# Designing an antibody against the UvrC GIY-YIG domain

UvrABC system protein C (UvrC) cuts damaged DNA during nucleotide excision repair. Our target is its GIY-YIG domain, from Prochlorococcus marinus.

Target sequence: KSSGCYLFKDIDNNLLYIGKSKKLRSRVSSYFNNYSDLTPRLSLMVRQITEIEIIVTDSEYEALNLESNLIKTNKPYFNI

The binder is an antibody Fv with heavy and light variable domains.

Starting design: VH: QITLKESGPTLVKPTQTLTLTCTVSGFSLTSYSVHWIRQPPGKALEWLGVISSDGYELYNAAFMSRLTITKDNSKNQVVLTMNNMDPVDTATYYCARLRSGTRTLAYWGQGTLVTVSS VL: DIQMTQSPSSLSASVGDRVTITCKASQDIDKFLAWYQQKPGKAPKLLIYDASKLQTGVPDRFSGSGYGTDFTFTISSLQPEDIATYFCQQKLFRPFTFGQGTKLEIK

The predicted pose of the binder on its target:
Amino acid sequence: KSSGCYLFKDIDNNLLYIGKSKKLRSRVSSYFNNYSDLTPRLSLMVRQITEIEIIVTDSEYEALNLESNLIKTNKPYFNI
Amino acid sequence: QITLKESGPTLVKPTQTLTLTCTVSGFSLTSYSVHWIRQPPGKALEWLGVISSDGYELYNAAFMSRLTITKDNSKNQVVLTMNNMDPVDTATYYCARLRSGTRTLAYWGQGTLVTVSS
Amino acid sequence: DIQMTQSPSSLSASVGDRVTITCKASQDIDKFLAWYQQKPGKAPKLLIYDASKLQTGVPDRFSGSGYGTDFTFTISSLQPEDIATYFCQQKLFRPFTFGQGTKLEIK
Repeated sequence: KSSGCYLFKDIDNNLLYIGKSKKLRSRVSSYFNNYSDLTPRLSLMVRQITEIEIIVTDSEYEALNLESNLIKTNKPYFNI
Repeated sequence: QITLKESGPTLVKPTQTLTLTCTVSGFSLTSYSVHWIRQPPGKALEWLGVISSDGYELYNAAFMSRLTITKDNSKNQVVLTMNNMDPVDTATYYCARLRSGTRTLAYWGQGTLVTVSS
Repeated sequence: DIQMTQSPSSLSASVGDRVTITCKASQDIDKFLAWYQQKPGKAPKLLIYDASKLQTGVPDRFSGSGYGTDFTFTISSLQPEDIATYFCQQKLFRPFTFGQGTKLEIK
């Protein structure tokens, strides 16, 4: 419904993955509802998620910039 | 200075329940998870489980039927309980913490040897 | 579970020698591997994380390399204080799993 970034964290509060979407709720939900569509690597990541942080932005452009900065700064374990 | 120290009985009889306490210093249990690992004599380390800063637990499937990890944030204590001990459970038991922002066990207690014998 | 297999299980070398230990993962673990040193009666000490990054305070004669399933740990010039058992550990996925260890002795 909203544009922004999502951050997946594990039980130790380590950042697993950062992504962006123009429909945050739908995108985040898809990781949990479509198990057969996940690659083995993504499936291993999803099984470790204990916390999801959402950062809403005013536009897709802002979400893209925020995602890029967050990934560069935090270097999450599952982002390439 | 970050420290962790295991304490509890060193001898347990088969079928009895083991209770070990990890006392931590230099960090808050509300901010960091604490892991339990054991090492049977002459064998590889085995990861047992973790309790999160928020109090959620995750256990190694091989042990989850017998393990409970709890904590008391105000006392800086994390407690491992393992039921139905067997001689194969003889090991040195460690509590440990990850390096901040990593998945790497960098801070370890000195360990306590628990012998399970009749 | 991801199985970690080390080789050799024991090794004898002279002071000043280059020592190499290998670790193989049963599946691709990317760079998510750590190396530990453990002396008798002591807890493991972290030496290398993320396959090749040196932990703070660790002498630079210790190094690591590798990616995917095959990893190497090296001591460039063995010192008397390096007598210990060395373990690898994967940190991609829980449960964390460890190699069986390599016991290093001085000739």

The site includes a target loop carrying Asp10, Ile11, Asp12 and Asn14, a helical face with Arg41, Leu44 and Gln48, and the aromatic pair Tyr77 and Phe78. All structures and binding outcomes here are computed, not measured.

Binder residues are always labelled heavy or light, and all others belong to the target. Numbering runs sequentially along each chain. Each variant is built from and compared with the parent, the best design so far.

## The loops facing Tyr77 and the helical face

With glutamine in place of both heavy Gly101 and light Phe93, predicted binding stays about the same. Heavy Gly101 only grazes Asn14 and Tyr77, while light Phe93 rests against Leu44, Arg47 and Gln48. The variant's pose is too uncertain to show what the glutamines do, and neither is kept.

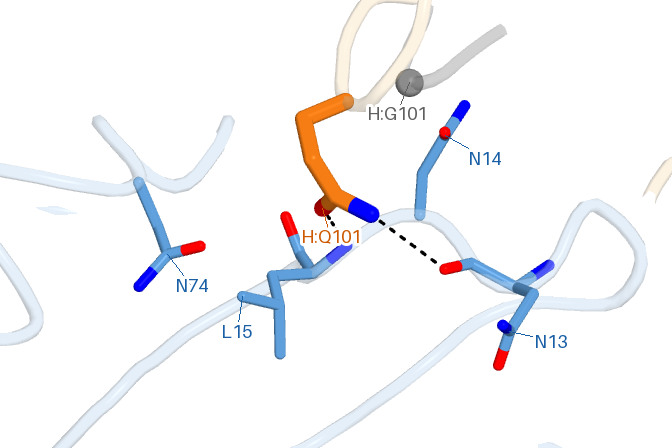
Glutamine (orange) in place of heavy Gly101 (gray), with target Asn13, Asn14, Leu15 and Asn74 in blue. Only one of the repeated predictions is pictured each time, with dashes for its possible hydrogen bonds; the discussion ignores those that don't recur across predictions.

The predicted effect of glutamate in place of light Asp30 is neutral. The longer side chain turns a marginal contact with Arg41 into a salt bridge, and the heavy chain gains contacts with Ile11 and Tyr77. These additions bring no clear benefit, so the parent stays.

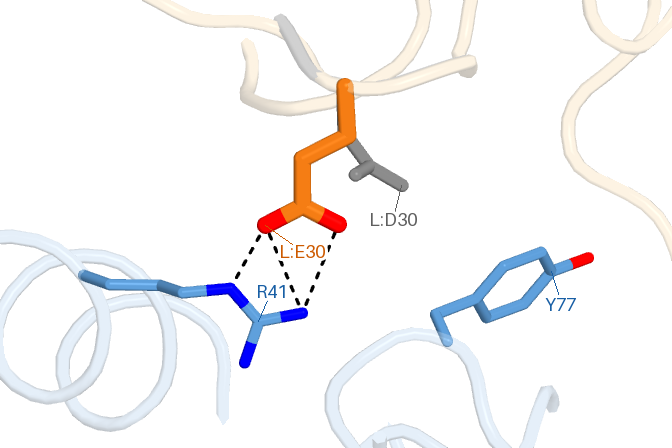
Glutamate in place of light Asp30, with target Arg41 and Tyr77.

The variant with tyrosine in place of light Lys31 shows essentially unchanged computed binding. The lysine has no stable target contact to lose, and the tyrosine cannot be placed reliably. It is set aside.

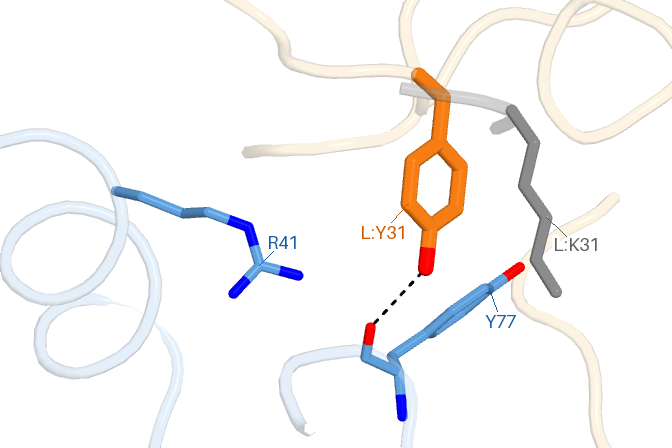
Tyrosine in place of light Lys31, with target Arg41 and Tyr77.

## Around Asp10, Ile11 and Asp12

Asparagine in place of heavy His35, together with glutamate in place of light Phe93, lowers predicted affinity. In the parent, the histidine hydrogen-bonds to Asp12 and the phenylalanine covers part of the helical face. Disturbing either could be costly, but the new pose is uncertain and the effects cannot be separated.

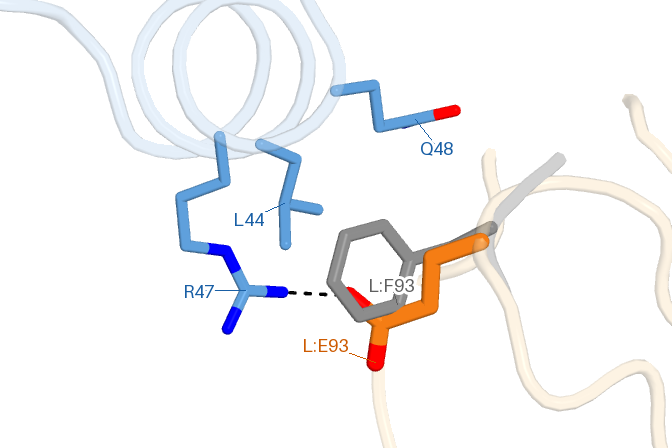
Glutamate in place of light Phe93, with target Leu44, Arg47 and Gln48.

With proline in place of heavy Leu98, the antibody is predicted to bind about as tightly as the parent. Both residues sit against Asp12. The pose shifts, adding contacts with Ile11, Tyr77 and Phe78 while losing others with Tyr77 and Gln48. The trade may simply balance out, and leucine stays.

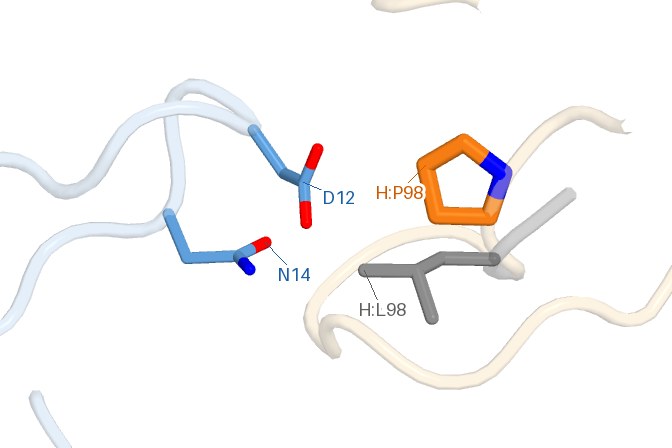
Proline in place of heavy Leu98, with target Asp12 and Asn14.

Once valine is introduced in place of heavy Tyr56 and tyrosine in place of heavy Arg103, the modelled interaction weakens. Heavy Tyr56 only brushes Ile11, but the arginine forms a salt bridge with Asp10, hydrogen-bonds to Gln48, and holds Tyr77 through packing and a backbone hydrogen bond. Its loss is the likelier cause, though the variant has no dependable pose to check.

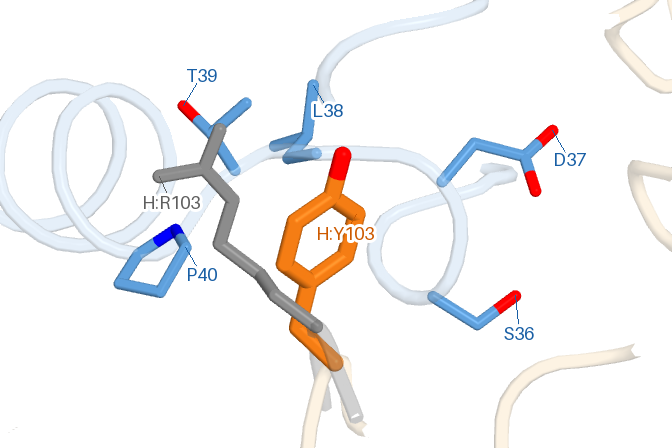
Tyrosine in place of heavy Arg103, with the old binder laid onto the new pose near target Ser36 through Pro40.

The effect of methionine in place of heavy Ser52 is a reduction in predicted binding. The small serine fits against Ile11, and with methionine the complex finds no convincing arrangement. There may be too little room for a long side chain.

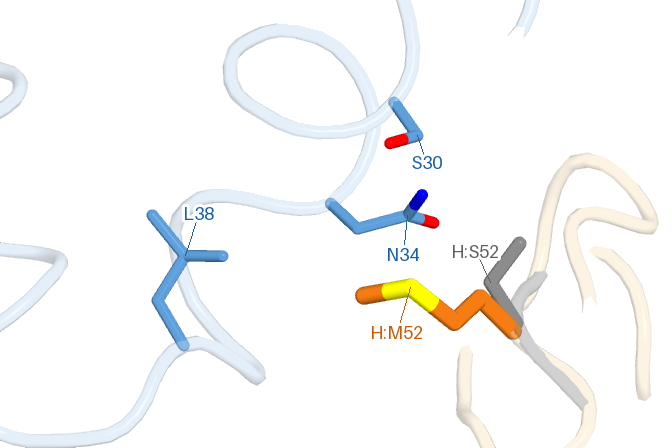
Methionine in place of heavy Ser52, with the old binder laid onto the new pose near target Ser30, Asn34 and Leu38.

The variant with lysine in place of heavy Tyr56 shows improved predicted binding. Where the tyrosine hardly reaches Ile11, the lysine lies against it. Lysine carries its charge at the end of a flexible hydrocarbon stem, which probably fits the isoleucine better than a rigid ring does. This variant becomes the parent.

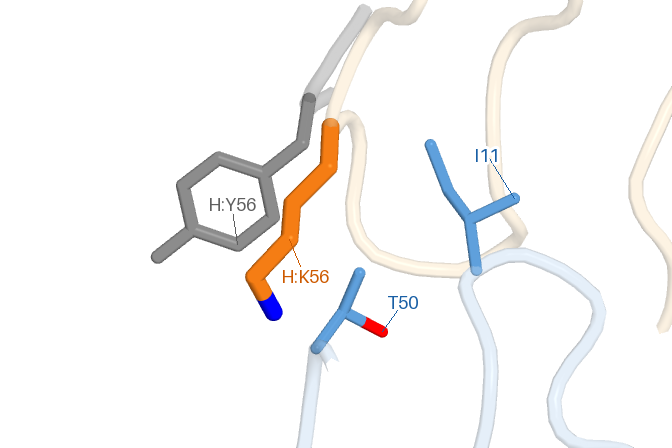
Lysine in place of heavy Tyr56, with target Ile11 and Thr50.

## The light chain along Arg41 and Leu44

Isoleucine in place of light Leu92 is neutral for predicted affinity. Both isomers nestle against Leu44 and Phe78 and make a backbone hydrogen bond to Gln48. Elsewhere, new polar contacts with Glu51 and Arg47 accompany lost contacts with Ile11, Asn14 and Tyr77. The parent is retained.

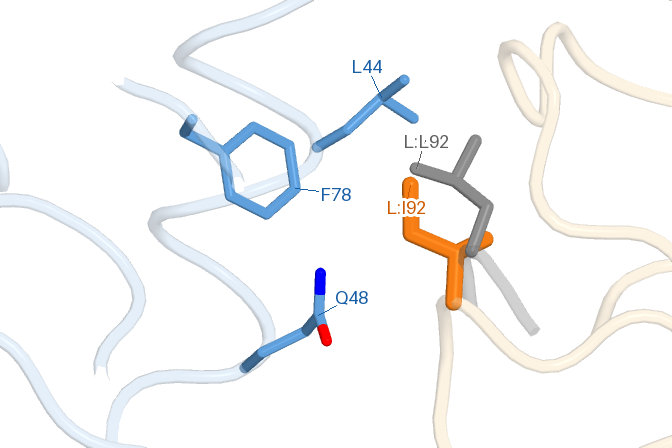
Isoleucine in place of light Leu92, with target Leu44, Gln48 and Phe78.

With glutamate in place of light Asp30, now alongside heavy Lys56, the antibody is predicted to bind more tightly. In this parent the aspartate already forms a salt bridge with Arg41. Glutamate preserves it and also packs against the arginine, plausibly thanks to its extra methylene. The mutation is carried forward, showing that a neutral result in one background need not hold in another.

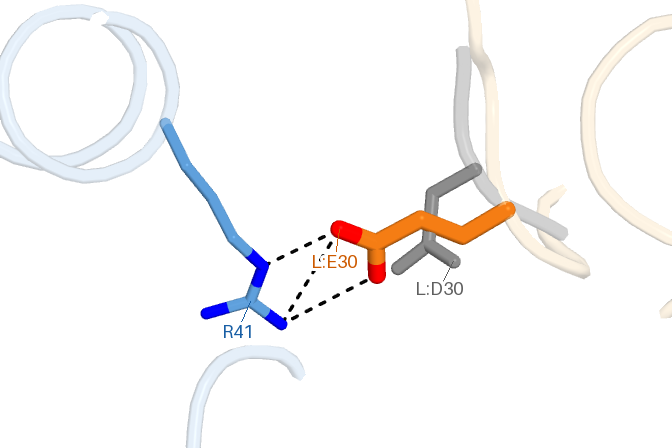
Glutamate in place of light Asp30, with target Arg41.

Once histidine is introduced in place of light Lys91 and glycine in place of light Phe93, the modelled interaction strengthens slightly. The lysine has no consistent target partner, whereas histidine hydrogen-bonds to Tyr77 and packs against it. Glycine gives up most of the phenylalanine's contact with the helical face. The new Tyr77 contact may outweigh that loss, but neither mutation is tested alone. Both join the parent.

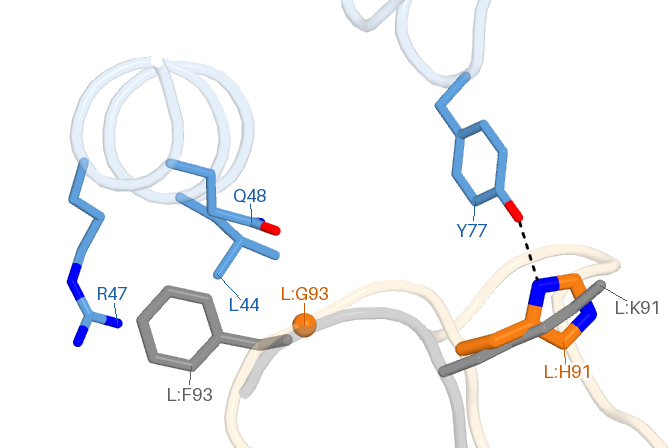
Histidine in place of light Lys91 and glycine in place of light Phe93, with target Leu44, Arg47, Gln48 and Tyr77.

## From the acidic loop to the aromatic pair

The effect of leucine in place of both heavy Arg103 and light Arg94 is a large drop in predicted binding. In the parent, both arginines form salt bridges with Asp10, and light Arg94 also pairs with Asp12. Leucine cannot complement those negative charges, which may explain why no reliable pose emerges.

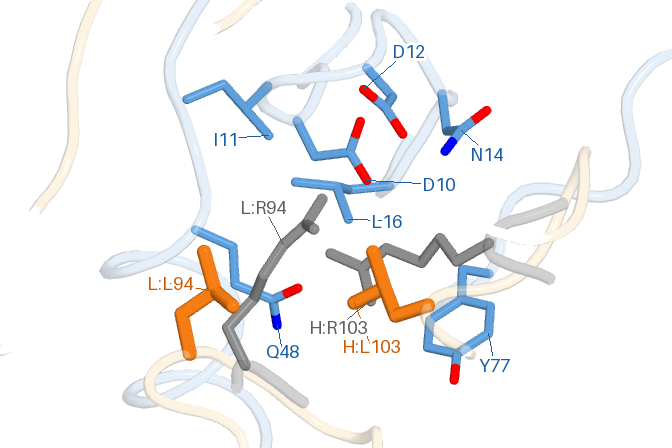
Leucine in place of heavy Arg103 and light Arg94, with target residues including Asp10, Asp12, Gln48 and Tyr77.

The variant with isoleucine in place of heavy Leu98 shows much the same computed binding and is not kept. Like leucine and proline, isoleucine leans on Asp12, suggesting some tolerance for shape here. Light His91 loses its packing against Tyr77 at no evident cost.

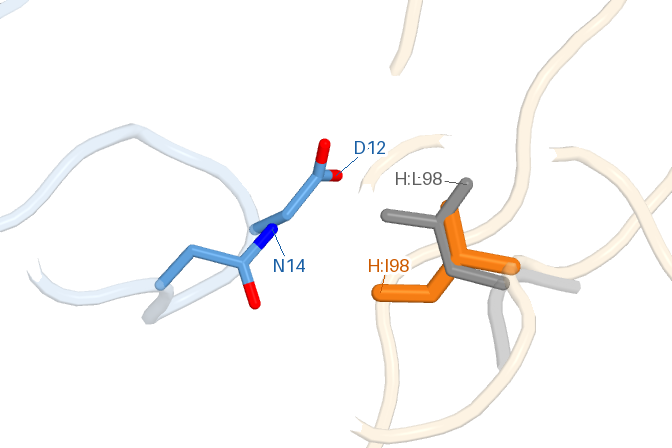
Isoleucine in place of heavy Leu98, with target Asp12 and Asn14.

Tyrosine in place of light Phe32 is predicted to be affinity-neutral. The ring still meets Tyr77, and the new hydroxyl hydrogen-bonds to that residue's backbone. This bond may only repay the cost of shedding water, and phenylalanine stays.

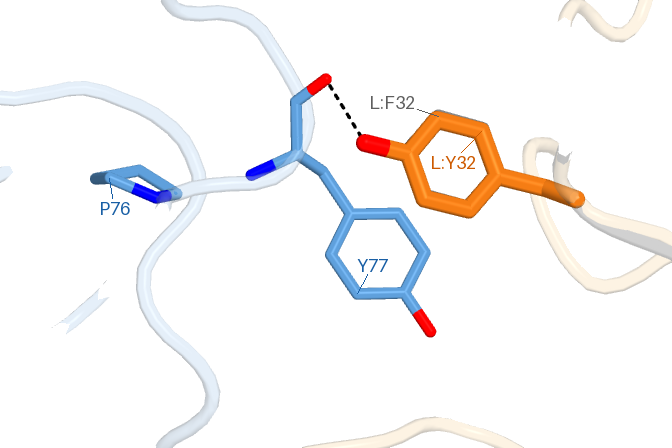
Tyrosine in place of light Phe32, with target Pro76 and Tyr77.

With leucine in place of light Gly93, the antibody is expected to bind about as tightly as the parent. The leucine reaches Leu44, but light Leu92 loses its own contact there, and the heavy Thr102 bond to Asn14 and light His91 packing against Tyr77 also drop out. The gain and losses seem to cancel, so glycine remains.

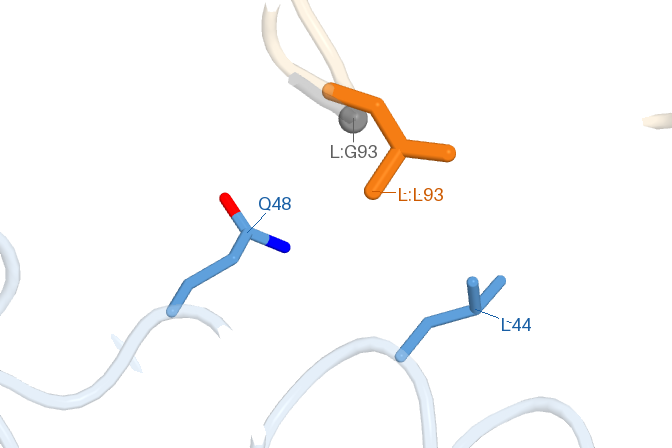
Leucine in place of light Gly93, with target Leu44 and Gln48.

Once serine is introduced in place of heavy Arg103, the predicted interaction weakens. Serine keeps the Tyr77 contacts and hydrogen-bonds to Asn14, but loses the Asp10 salt bridge and the Gln48 hydrogen bond. Although other contacts also shift, this single mutation suggests that arginine's charge and reach matter.

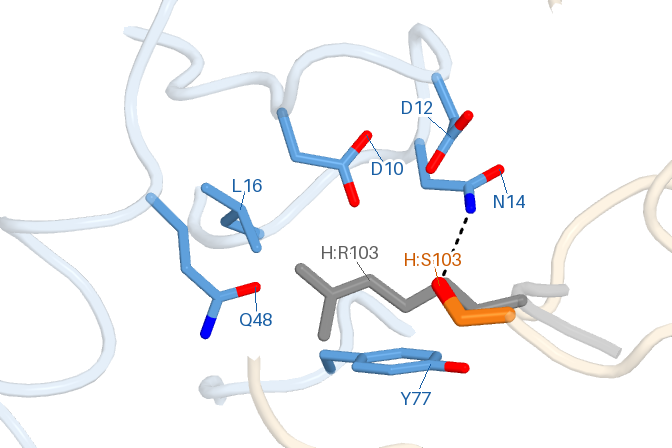
Serine in place of heavy Arg103, with target residues including Asp10, Asn14, Gln48 and Tyr77.

The effect of methionine in place of heavy Lys56, with tyrosine in place of heavy Arg103, is a steep reduction in computed binding. The pair removes both the arginine and a lysine that now touches Ile11 and hydrogen-bonds to the Thr50 backbone. Losing two footholds could explain the size of the drop, but the resulting structure is too uncertain to confirm it.

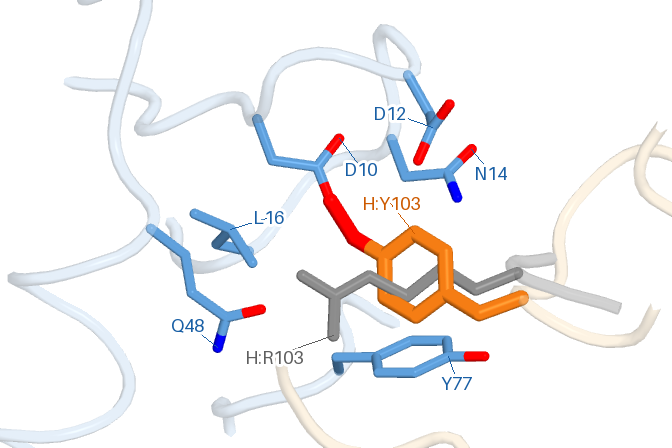
Tyrosine in place of heavy Arg103, with target residues including Asp10, Asp12, Gln48 and Tyr77.

## The Leu44 and Phe78 patch

Valine in place of light Leu92 is neutral for modelled affinity and is not adopted. Though smaller, it retains the packing against Leu44 and Phe78 and the backbone bond to Gln48. Elsewhere, packing is gained at Asn14 and reduced at Asp12 and Tyr77.

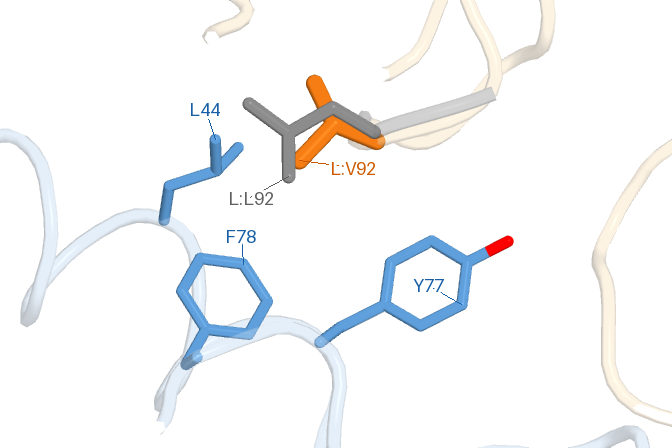
Valine in place of light Leu92, with target Leu44, Tyr77 and Phe78.

With isoleucine in place of light Leu92, revisited in the current parent, the antibody is predicted to bind more tightly. Its partners are still Leu44, Phe78 and Gln48, so the contacts do not explain the gain. Both neighboring light residues have changed since isoleucine was first tried, perhaps altering its fit. The mutation is kept.

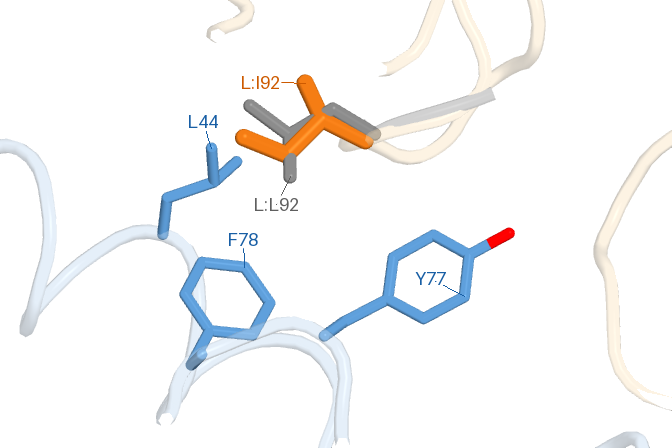
Isoleucine in place of light Leu92, with target Leu44, Tyr77 and Phe78.

## The whole interface

That last variant is the best design overall. It carries heavy Lys56 and light Glu30, His91, Ile92 and Gly93. Its predicted binding is far better than that of the starting design, with moderate confidence in the modelled interface.

Final design: VH: QITLKESGPTLVKPTQTLTLTCTVSGFSLTSYSVHWIRQPPGKALEWLGVISSDGKELYNAAFMSRLTITKDNSKNQVVLTMNNMDPVDTATYYCARLRSGTRTLAYWGQGTLVTVSS VL: DIQMTQSPSSLSASVGDRVTITCKASQDIEKFLAWYQQKPGKAPKLLIYDASKLQTGVPDRFSGSGYGTDFTFTISSLQPEDIATYFCQQHIGRPFTFGQGTKLEIK

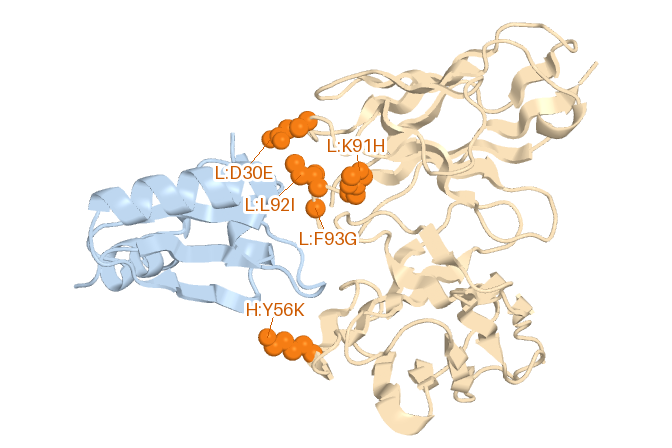
The final complex, with the target in pale blue, the binder in pale orange and side chains that differ from the start as orange spheres.

## What this target wants from a binder

The predictions most clearly favor positive charge facing Asp10 and Asp12, supplied by heavy Arg103 and light Arg94. Every variant that replaces heavy Arg103 fares worse, while light Arg94 is only tested alongside it. Heavy Ser33 and heavy His35 add hydrogen bonds to Asp12.

Around Ile11, they favor close packing from heavy Val50 and heavy Leu58, a small residue at heavy 52 and a flexible lysine at heavy 56. On the light chain, they favor glutamate at 30 for Arg41 and isoleucine at 92 for Leu44 and Phe78, though each helps only after other mutations are in place. Tyr77 is met by an aromatic ring at light 32 and by light His91, whose slight benefit comes paired with light Gly93.

The predictions argue against removing the arginines, adding bulk at heavy 52, or combining heavy Asn35 with light Glu93. They also caution against judging a mutation by one new contact, since an extra hydrogen bond or packing partner often leaves predicted binding where it was.